The target was a HEPN domain-containing protein from Bacteroidales.

Target sequence: MNDELRKEIIQYRMESAEALLKEIDSHINNGFYNTAVNRMYYACFYSVSALLLHHLVDGVKTHEGVRQMFGKHFVTTGLLPKDFGKFYTILFARRSAADYEDFLNYDEQSVRELQPKTEAFIKAVHNLINK

Starting antibody Fv, numbered sequentially along each chain: VH: QVQLQQSGPRLVRPSQTLSLTCAISGDSPGEFEILYSWIRQSPSRGLEWLGRTNLENPGLNKYAVSVESRITVNPDTSRNQFTLQLNSVTPEDTALYYCARNSSILSLKFALDYWGQGTLVTVSS VL: QSALTQPASVSGSPGQSITISCTGTSSDVGRLYYIHWYQQHPDKAPKVLLYEASKRPSGVSSRFSGSKSGNTASLTISGLQAEDQADYHCQSGSILASWVFGGGTKLTVL

Predicted complex (target, then binder):
């Protein structure tokens, strides 16, 4: 992959994460708690996908592939805290549950507890990219 | 194989809103970073890219400067489709409208590799 | 209006080589990182012919080749055949920006 193209895709993925973060308050305020959790997952997903590309982990095509490579390259190596690996795995699983229409009953409090963790996760990932 | 099927009216009166729908089928589950575009074609302007959306992240929609004050592209993930709304149309908006999918970065580097069948929209009284 | 300039028409005889140019006028729009070429036969949607200025998708004949230099991309068709009679469009744009098509080139095979 050309270096300029790599930089553009990394920037696109980081901007996608920021845009999803900006939506979260509106979803919570309107009572769309499943949507808010879904957006938190995708915000983290785009950040991790940018990190992987920044570290030359190419050819990842699926959500499961992103999760596996994130764990392999950044969590088991100690570059990021184990708590971030656990958090990403929780969001990954909750994304799947929200997709099944059996609608987990998130309440406002539980969703608002996830939001600062999502922001911290993304900040830490983007700091690794910007070093 | 990905297929794009367009629907919508073929005649729109001036000052009204042009609305078109593009339904997506045959796409792969879990594939990400796929963008969808609206393009139009007329004898006077050739191909004109109007805008694009990401079904997962519409906050990063991009629109051509020439139409950005009048255009909205809305994804509908529940129906696996996306729509074009172009407000305040004039006869200059008469064109053959296409929806199209961009290839992934790992394939054809965002080239438009899947196109709908085209919808000729006439704007007249 | 397009920021990518193509000749309105070109013509050639069977067996000849022809070249179609696509020239940008702005560093933000005319950069060639993602120049793509499309072939469009009458009453059909465009098809990807070349991507990244010179790369061929599977199924595209090696008679189609591309190059870039500065703000100009070139499509060359060697061994011209009757079925090559079509419209040819260039397109550029980064994932971070608006995308732009050239004005299009009608190729006539004499």
């Amino acid at each position: 992959m050309n270096d300029e193209l790599r930089k553009e895709i990394i920037q696109y993925r980081m901007e996608s994460a920021e845009a999803l973060l900006k939506e979260i308050d509106s979803h919570i305020n309107n009572g769309f708690y499943n949507t808010a959790v879904n957006r938190m997952y995708y915000a983290c997903f785009y950040s991790v996908s940018a990190l992987l590309l920044h570290h030359l982990v190419d050819g990842v095509k699926t959500h499961e592939g992103v999760r596996q490579m994130f764990g392999k390259h950044f969590v088991t190596t100690g570059l990021l805290p184990k708590d971030f690996g656990k958090f990403y795995t929780i969001l990954f699983a909750r994304r799947s549950a929200a997709d099944y229409e059996d609608f987990l009953n998130y309440d406002e409090q539980s969703v608002r507890e996830l939001q600062p963790k999502t922001e911290a996760f993304i900040k830490a990932v983007h700091n690794l990219i910007n070093k | 194989q990905v297929q794009l099927q367009q629907s919508g009216p073929r005649l729109v009166r001036p000052s009204q809103t042009l609305s078109l729908t593009c339904a997506i089928s045959g796409d792969s589950p879990g594939e990400f970073e796929i963008l969808y575009s609206w393009i139009r074609q007329s004898p006077s302007r050739g191909l004109e890219w109007l805008g694009r959306t990401n079904l997962e992240n519409p906050g990063l929609n991009k629109y051509a400067v020439s139409v950005e004050s009048r255009i909205t592209v809305n994804p509908d993930t529940s129906r696996n489709q996306f729509t074009l709304q172009l407000n305040s149309v004039t006869p200059e908006d008469t064109a053959l409208y296409y929806c199209a999918r961009n290839s992934s970065i790992l394939s054809l580097k965002f080239a438009l590799d899947y196109w709908g069948q085209g919808t000729l929209v006439t704007v007249s009284s | 209006q397009s920021a990518l300039t193509q000749p309105a028409s070109v013509s050639g005889s069977p067996g000849q080589s022809i070249t179609i140019s696509c020239t940008g006028t702005s560093s933000d729009v005319g950069r060639l990182y993602y120049i793509h070429w499309y072939q469009q036969h009458p009453d059909k949607a465009p098809k990807v012919l070349l991507y990244e200025a010179s790369k061929r998708p599977s199924g595209v004949s090696s008679r189609f080749s591309g190059s870039k230099s500065g703000n100009t991309a070139s499509l060359t068709i060697s061994g011209l055949q009757a079925e090559d009679q079509a419209d040819y469009h260039c397109q550029s744009g980064s994932i971070l920006a608006s995308w732009v098509f050239g004005g299009g080139t009608k190729l006539t095979v004499l």

All structures and binding effects here were predicted by computation, not measured.

The first candidate had three heavy-chain mutations: serine in place of Glu33, arginine in place of Leu106 and arginine in place of Lys109. Glu33 had touched target Tyr12 and formed a salt bridge with Arg13; Leu106 had rested on target Gly59 and Lys61, and Lys109 on target Leu5. This variant was a drop, predicted to bind far worse than the starting baseline. The antibody could not be placed reliably on the target, so losing the salt bridge was only one possible cause.

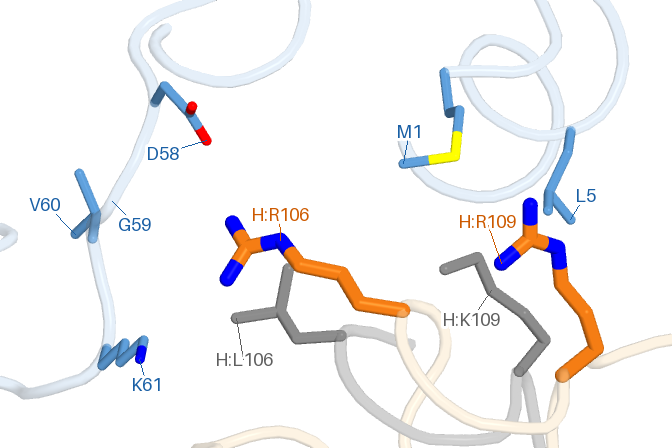
Arginines in place of heavy-chain Leu106 and Lys109 near target Leu5, Gly59 and Lys61, with old side chains gray, new ones orange and target residues blue. Throughout, dashed lines are the polar contacts of just the one model drawn; the discussion ignores those that don't recur across predictions.

The next candidate put aspartate in place of heavy-chain Gly30, which had only grazed target Lys61, Thr62 and His63 from CDR-H1. My read was a probable gain in predicted affinity, and it became the baseline. Asp30 lay against target Thr62 and formed a salt bridge with Arg95. Pairing with that positive charge, which glycine could not do, likely explained the gain.

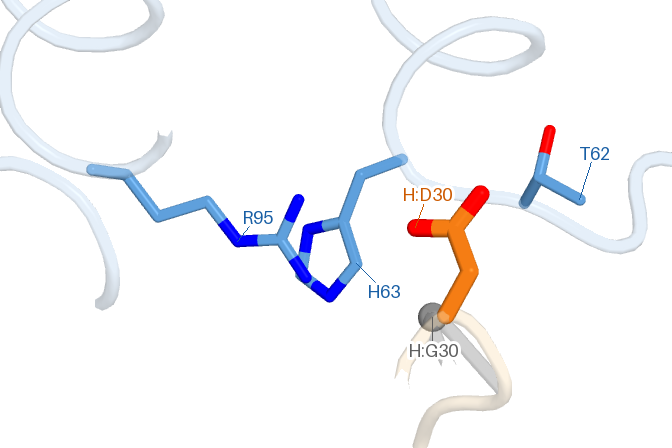
Aspartate in place of heavy-chain Gly30, with target Thr62, His63 and Arg95.

In CDR-H2, aspartate went in place of heavy-chain Asn54, which had hydrogen-bonded to target Tyr12 and Tyr46. As modeled, this appeared to leave binding unaffected, and Asn54 stayed. Aspartate kept the same bonds, presumably because it is similar in size and can also accept hydrogen bonds from tyrosine hydroxyls.

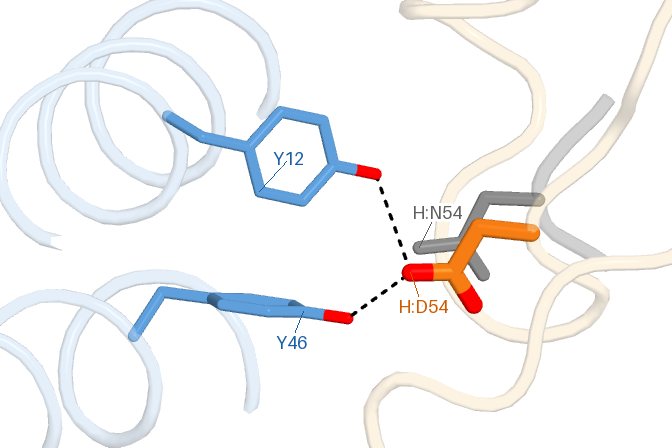
Aspartate in place of heavy-chain Asn54, with target Tyr12 and Tyr46.

Another candidate paired aspartate in place of heavy-chain Ser28, which had no lasting contact, with methionine in place of heavy-chain Leu60, which had lain along a target helix at Tyr12, Glu15, Ser16 and Ala19. This variant was a keeper, predicted to bind better, and both mutations entered the baseline. Asp28 made no lasting contact either, and Met60 covered the same residues as leucine, so the contacts did not explain the gain.

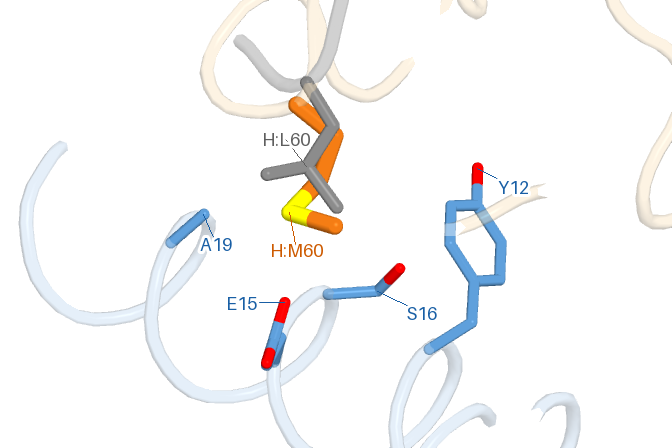
Methionine in place of heavy-chain Leu60, with target Tyr12, Glu15, Ser16 and Ala19.

Next came aspartate in place of heavy-chain Ser107, histidine in place of light-chain Tyr34 and glycine in place of light-chain Ser94. Ser107 had no stable partner, Tyr34 had touched target Leu5, and Ser94 had hydrogen-bonded to target Glu8. I read the prediction as a probable affinity gain, and all three were carried forward. His34 kept the contact with target Leu5 and took over the bond to Glu8, which Gly94 only brushed; Asp107 remained unengaged. Histidine may have suited that carboxylate better, but no mutation could be credited separately.

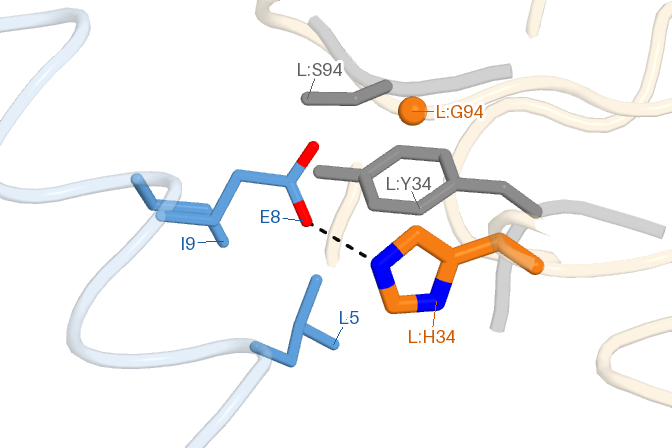
Histidine in place of light-chain Tyr34 and glycine in place of light-chain Ser94, with target Leu5, Glu8 and Ile9.

The heavy chain then received leucine in place of Asn54, histidine in place of Met60 and tryptophan in place of Ser104. Asn54 had bonded to target Tyr12 and Tyr46, Met60 had covered target Tyr12, Glu15 and Ser16, and Ser104 had skimmed target Lys61. The modeled combination appeared to impair binding and was set aside. Leu54 lost the tyrosine bonds, His60 retained only target Tyr12, and Trp104 hardly reached the target. Heavy-chain Glu56 also lost its bond to target Tyr46. The broken polar network was a plausible cause, though not an isolated one.

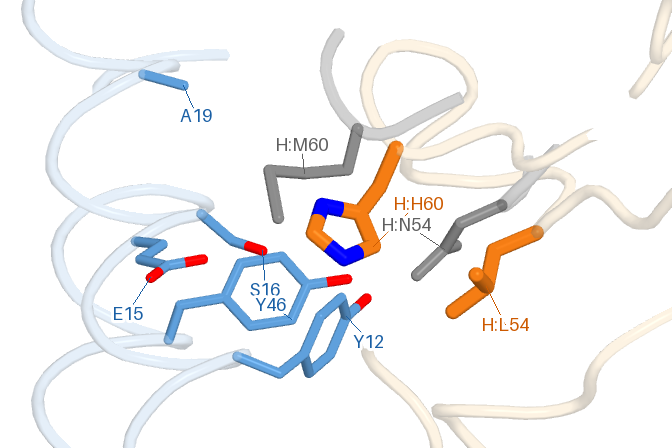
Leucine in place of heavy-chain Asn54 and histidine in place of heavy-chain Met60, with target Tyr12, Glu15, Ser16 and Tyr46.

Histidine was tried in place of heavy-chain Asp30, which by then touched target Thr62 and His63, bonded to the backbone of His63 and Glu64, and paired with Arg95. The histidine variant was a drop, with weaker predicted binding than the baseline. His30 merely grazed target Lys61, and nearby heavy-chain Phe32 lost its backbone bond to that residue. A larger, mostly neutral ring apparently could not anchor the loop as the carboxylate had.

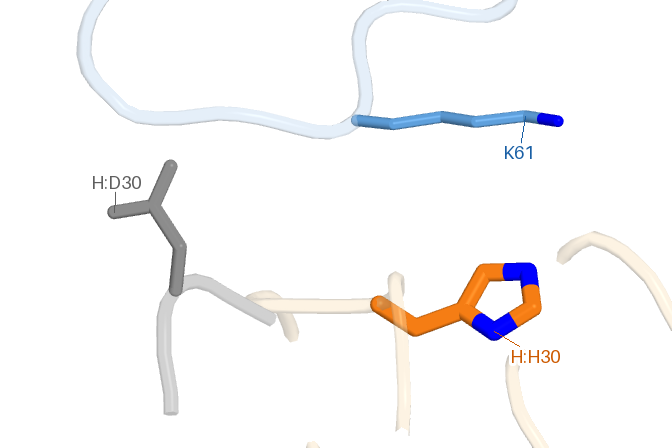
Histidine in place of heavy-chain Asp30 near target Lys61, with the old binder laid onto the new pose.

The following candidate had tyrosine in place of heavy-chain Asn54, the hydrogen-bond partner of target Tyr12 and Tyr46. My read was a large loss in predicted affinity, so the baseline stood. Tyr54 leaned on target Tyr12 but bonded to neither tyrosine, and heavy-chain Glu56 again lost its bond to target Tyr46. Since aspartate had been tolerated, the site seemed to need a short polar side chain; tyrosine's hydroxyl probably sat too far out.

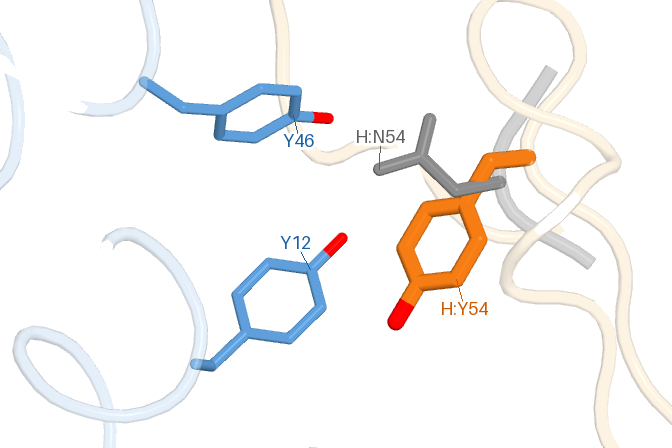
Tyrosine in place of heavy-chain Asn54, with target Tyr12 and Tyr46.

Valine then went in place of heavy-chain Asn57, which had bonded to the backbone of target Ser16 and touched Leu20. In the model, binding appeared unaffected, and the mutation was not kept. Val57 nestled against target Ser16, Leu20 and Tyr46, so added nonpolar contact may have offset the missing hydrogen bond.

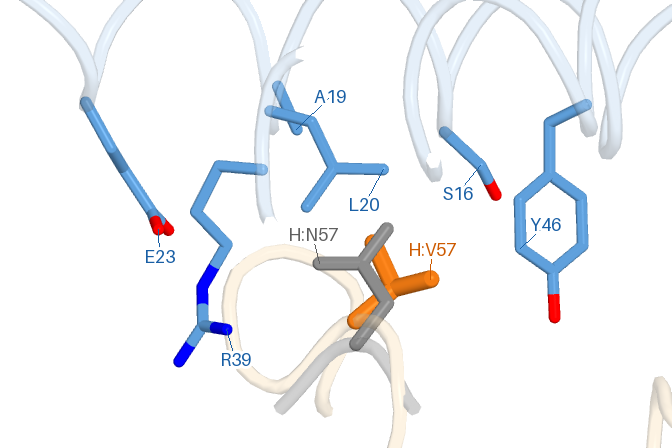
Valine in place of heavy-chain Asn57, with target Ser16, Leu20 and Tyr46.

In CDR-L3, asparagine was put in place of light-chain Leu96, which had rested against target Glu8, Gln11 and Tyr12. The asparagine variant brought no predicted gain or loss, and Leu96 remained. Asn96 exchanged that packing for a hydrogen bond to the backbone of target Glu8, apparently an even trade.

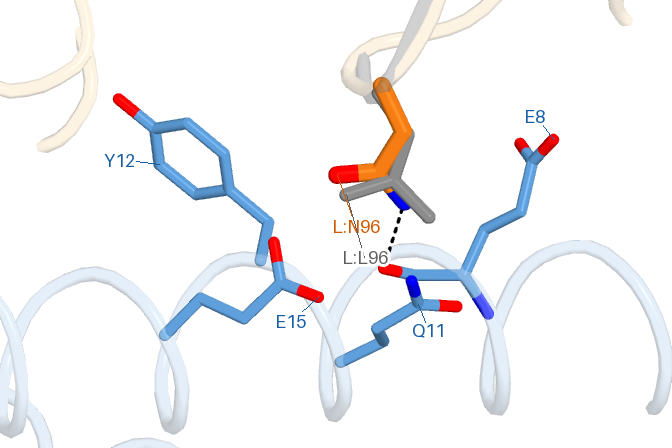
Asparagine in place of light-chain Leu96, with target Glu8, Gln11 and Tyr12.

Another candidate carried glutamate in place of heavy-chain Phe32, which had sat among target Arg13, Phe45, Val60, Lys61, Thr62 and Val66, with a backbone bond to Lys61. I read this as a large loss in computed affinity, leaving the baseline unchanged. Glu32 lay against target Tyr42, Phe45 and His63 and bonded to His63, while heavy-chain Asp30 lost its backbone bonds and salt bridge. A charge probably suited the largely hydrophobic pocket poorly and disturbed the neighboring anchor.

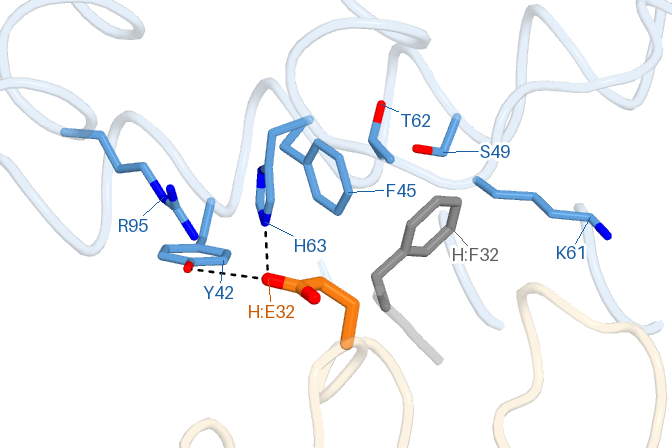
Glutamate in place of heavy-chain Phe32, with target Tyr42, Phe45, Lys61 and His63.

Valine in place of heavy-chain Leu106 was then combined with histidine in place of light-chain Gly94. The leucine had touched target Gly59 and Lys61, and the glycine had scarcely met target Glu8. The modeled pair appeared to leave binding unchanged, and neither was adopted. Val106 kept leucine's contacts, suggesting that a smaller aliphatic group sufficed. His94 packed against and hydrogen-bonded to target Glu8, without evident net benefit.

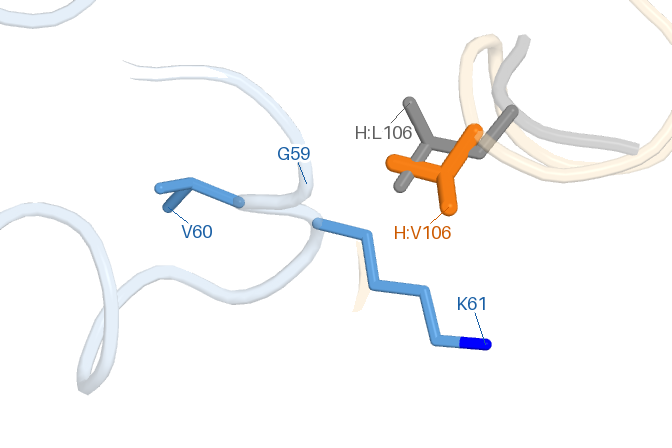
Valine in place of heavy-chain Leu106, with target Gly59, Val60 and Lys61.

Leucine was tried in place of light-chain Ile95, which had contacted target Glu8, Ile9 and Tyr12 and bonded to Glu8 through its own backbone. The leucine variant was predicted to be neither better nor worse, so Ile95 stayed. Leu95 lost the packing against target Glu8 but kept the rest, as seemed reasonable for an equally hydrophobic isomer.

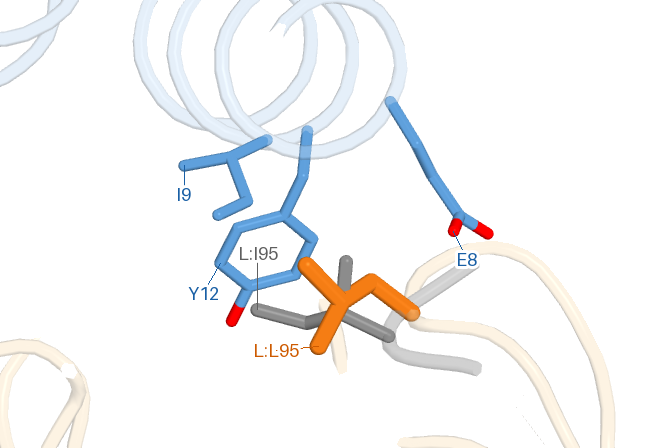
Leucine in place of light-chain Ile95, with target Glu8, Ile9 and Tyr12.

A further heavy-chain candidate had glycine in place of Asp28, leucine in place of Phe32 and methionine in place of Glu56. Asp28 had brushed target Thr62, and Phe32 had filled the pocket around target Phe45, Val60 and Val66. Glu56 had touched target Tyr42 and bonded to Tyr46, His63 and, through its backbone, Arg39. My read was a probable loss in predicted affinity, and the baseline held. Gly28 had no lasting contact, Leu32 shifted toward target Tyr42 and Tyr46, and Met56 kept target Arg39 and Tyr42 but lost the side-chain bonds. Heavy-chain Asp30 again lost its backbone bonds and salt bridge. This suggested that the Phe32 ring had helped position the loop, although the three effects could not be separated.

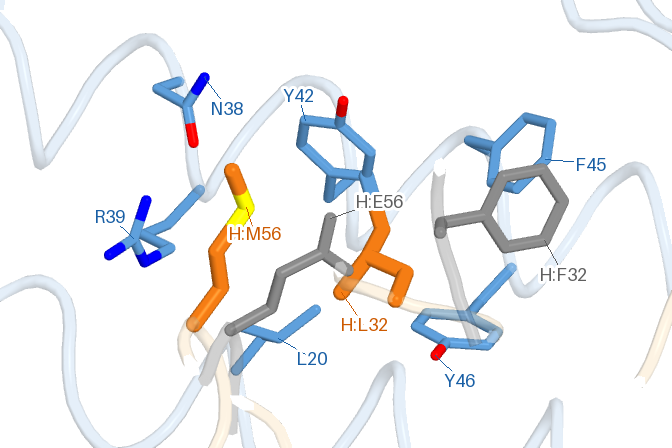
Leucine in place of heavy-chain Phe32 and methionine in place of heavy-chain Glu56 near target Arg39, Tyr42, Phe45 and Tyr46, with the old binder laid onto the new pose.

The best design carried heavy-chain Asp28, Asp30, Met60 and Asp107 with light-chain His34 and Gly94. It was predicted to bind far better than the start, with a confidently modeled interface.

Final sequence: VH: QVQLQQSGPRLVRPSQTLSLTCAISGDDPDEFEILYSWIRQSPSRGLEWLGRTNLENPGMNKYAVSVESRITVNPDTSRNQFTLQLNSVTPEDTALYYCARNSSILDLKFALDYWGQGTLVTVSS VL: QSALTQPASVSGSPGQSITISCTGTSSDVGRLYHIHWYQQHPDKAPKVLLYEASKRPSGVSSRFSGSKSGNTASLTISGLQAEDQADYHCQSGGILASWVFGGGTKLTVL

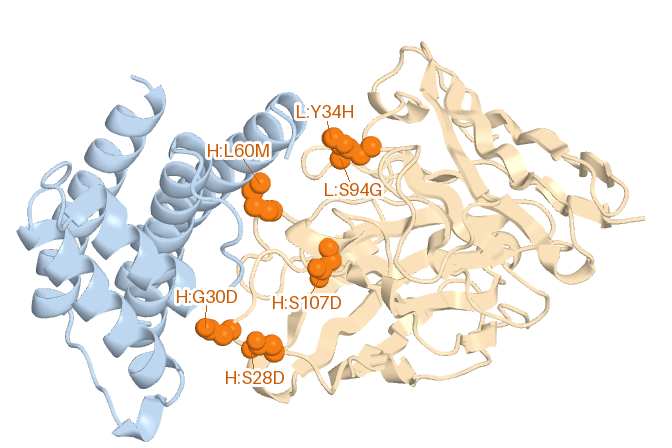
The whole final complex, with the target pale blue, the binder pale orange and side chains that differ from the start as orange spheres.

Overall, the predictions favored three heavy-chain anchors: aspartate at 30 facing target Arg95, phenylalanine at 32 among target Phe45, Val60 and Val66, and a short polar residue, asparagine or aspartate, at 54 between target Tyr12 and Tyr46. Heavy-chain Glu33, Glu56 and Met60 and light-chain His34 also belonged to the favored interface, though they were varied only in combinations. Heavy-chain 57 and light-chain 96 accepted either aliphatic packing or a hydrogen bond, while heavy-chain 106 and light-chain 95 tolerated similar aliphatic residues. The predictions argued against histidine at heavy-chain 30, a negative charge at 32 and a bulky ring at 54, and more tentatively against removing the heavy-chain carboxylates at 33 and 56.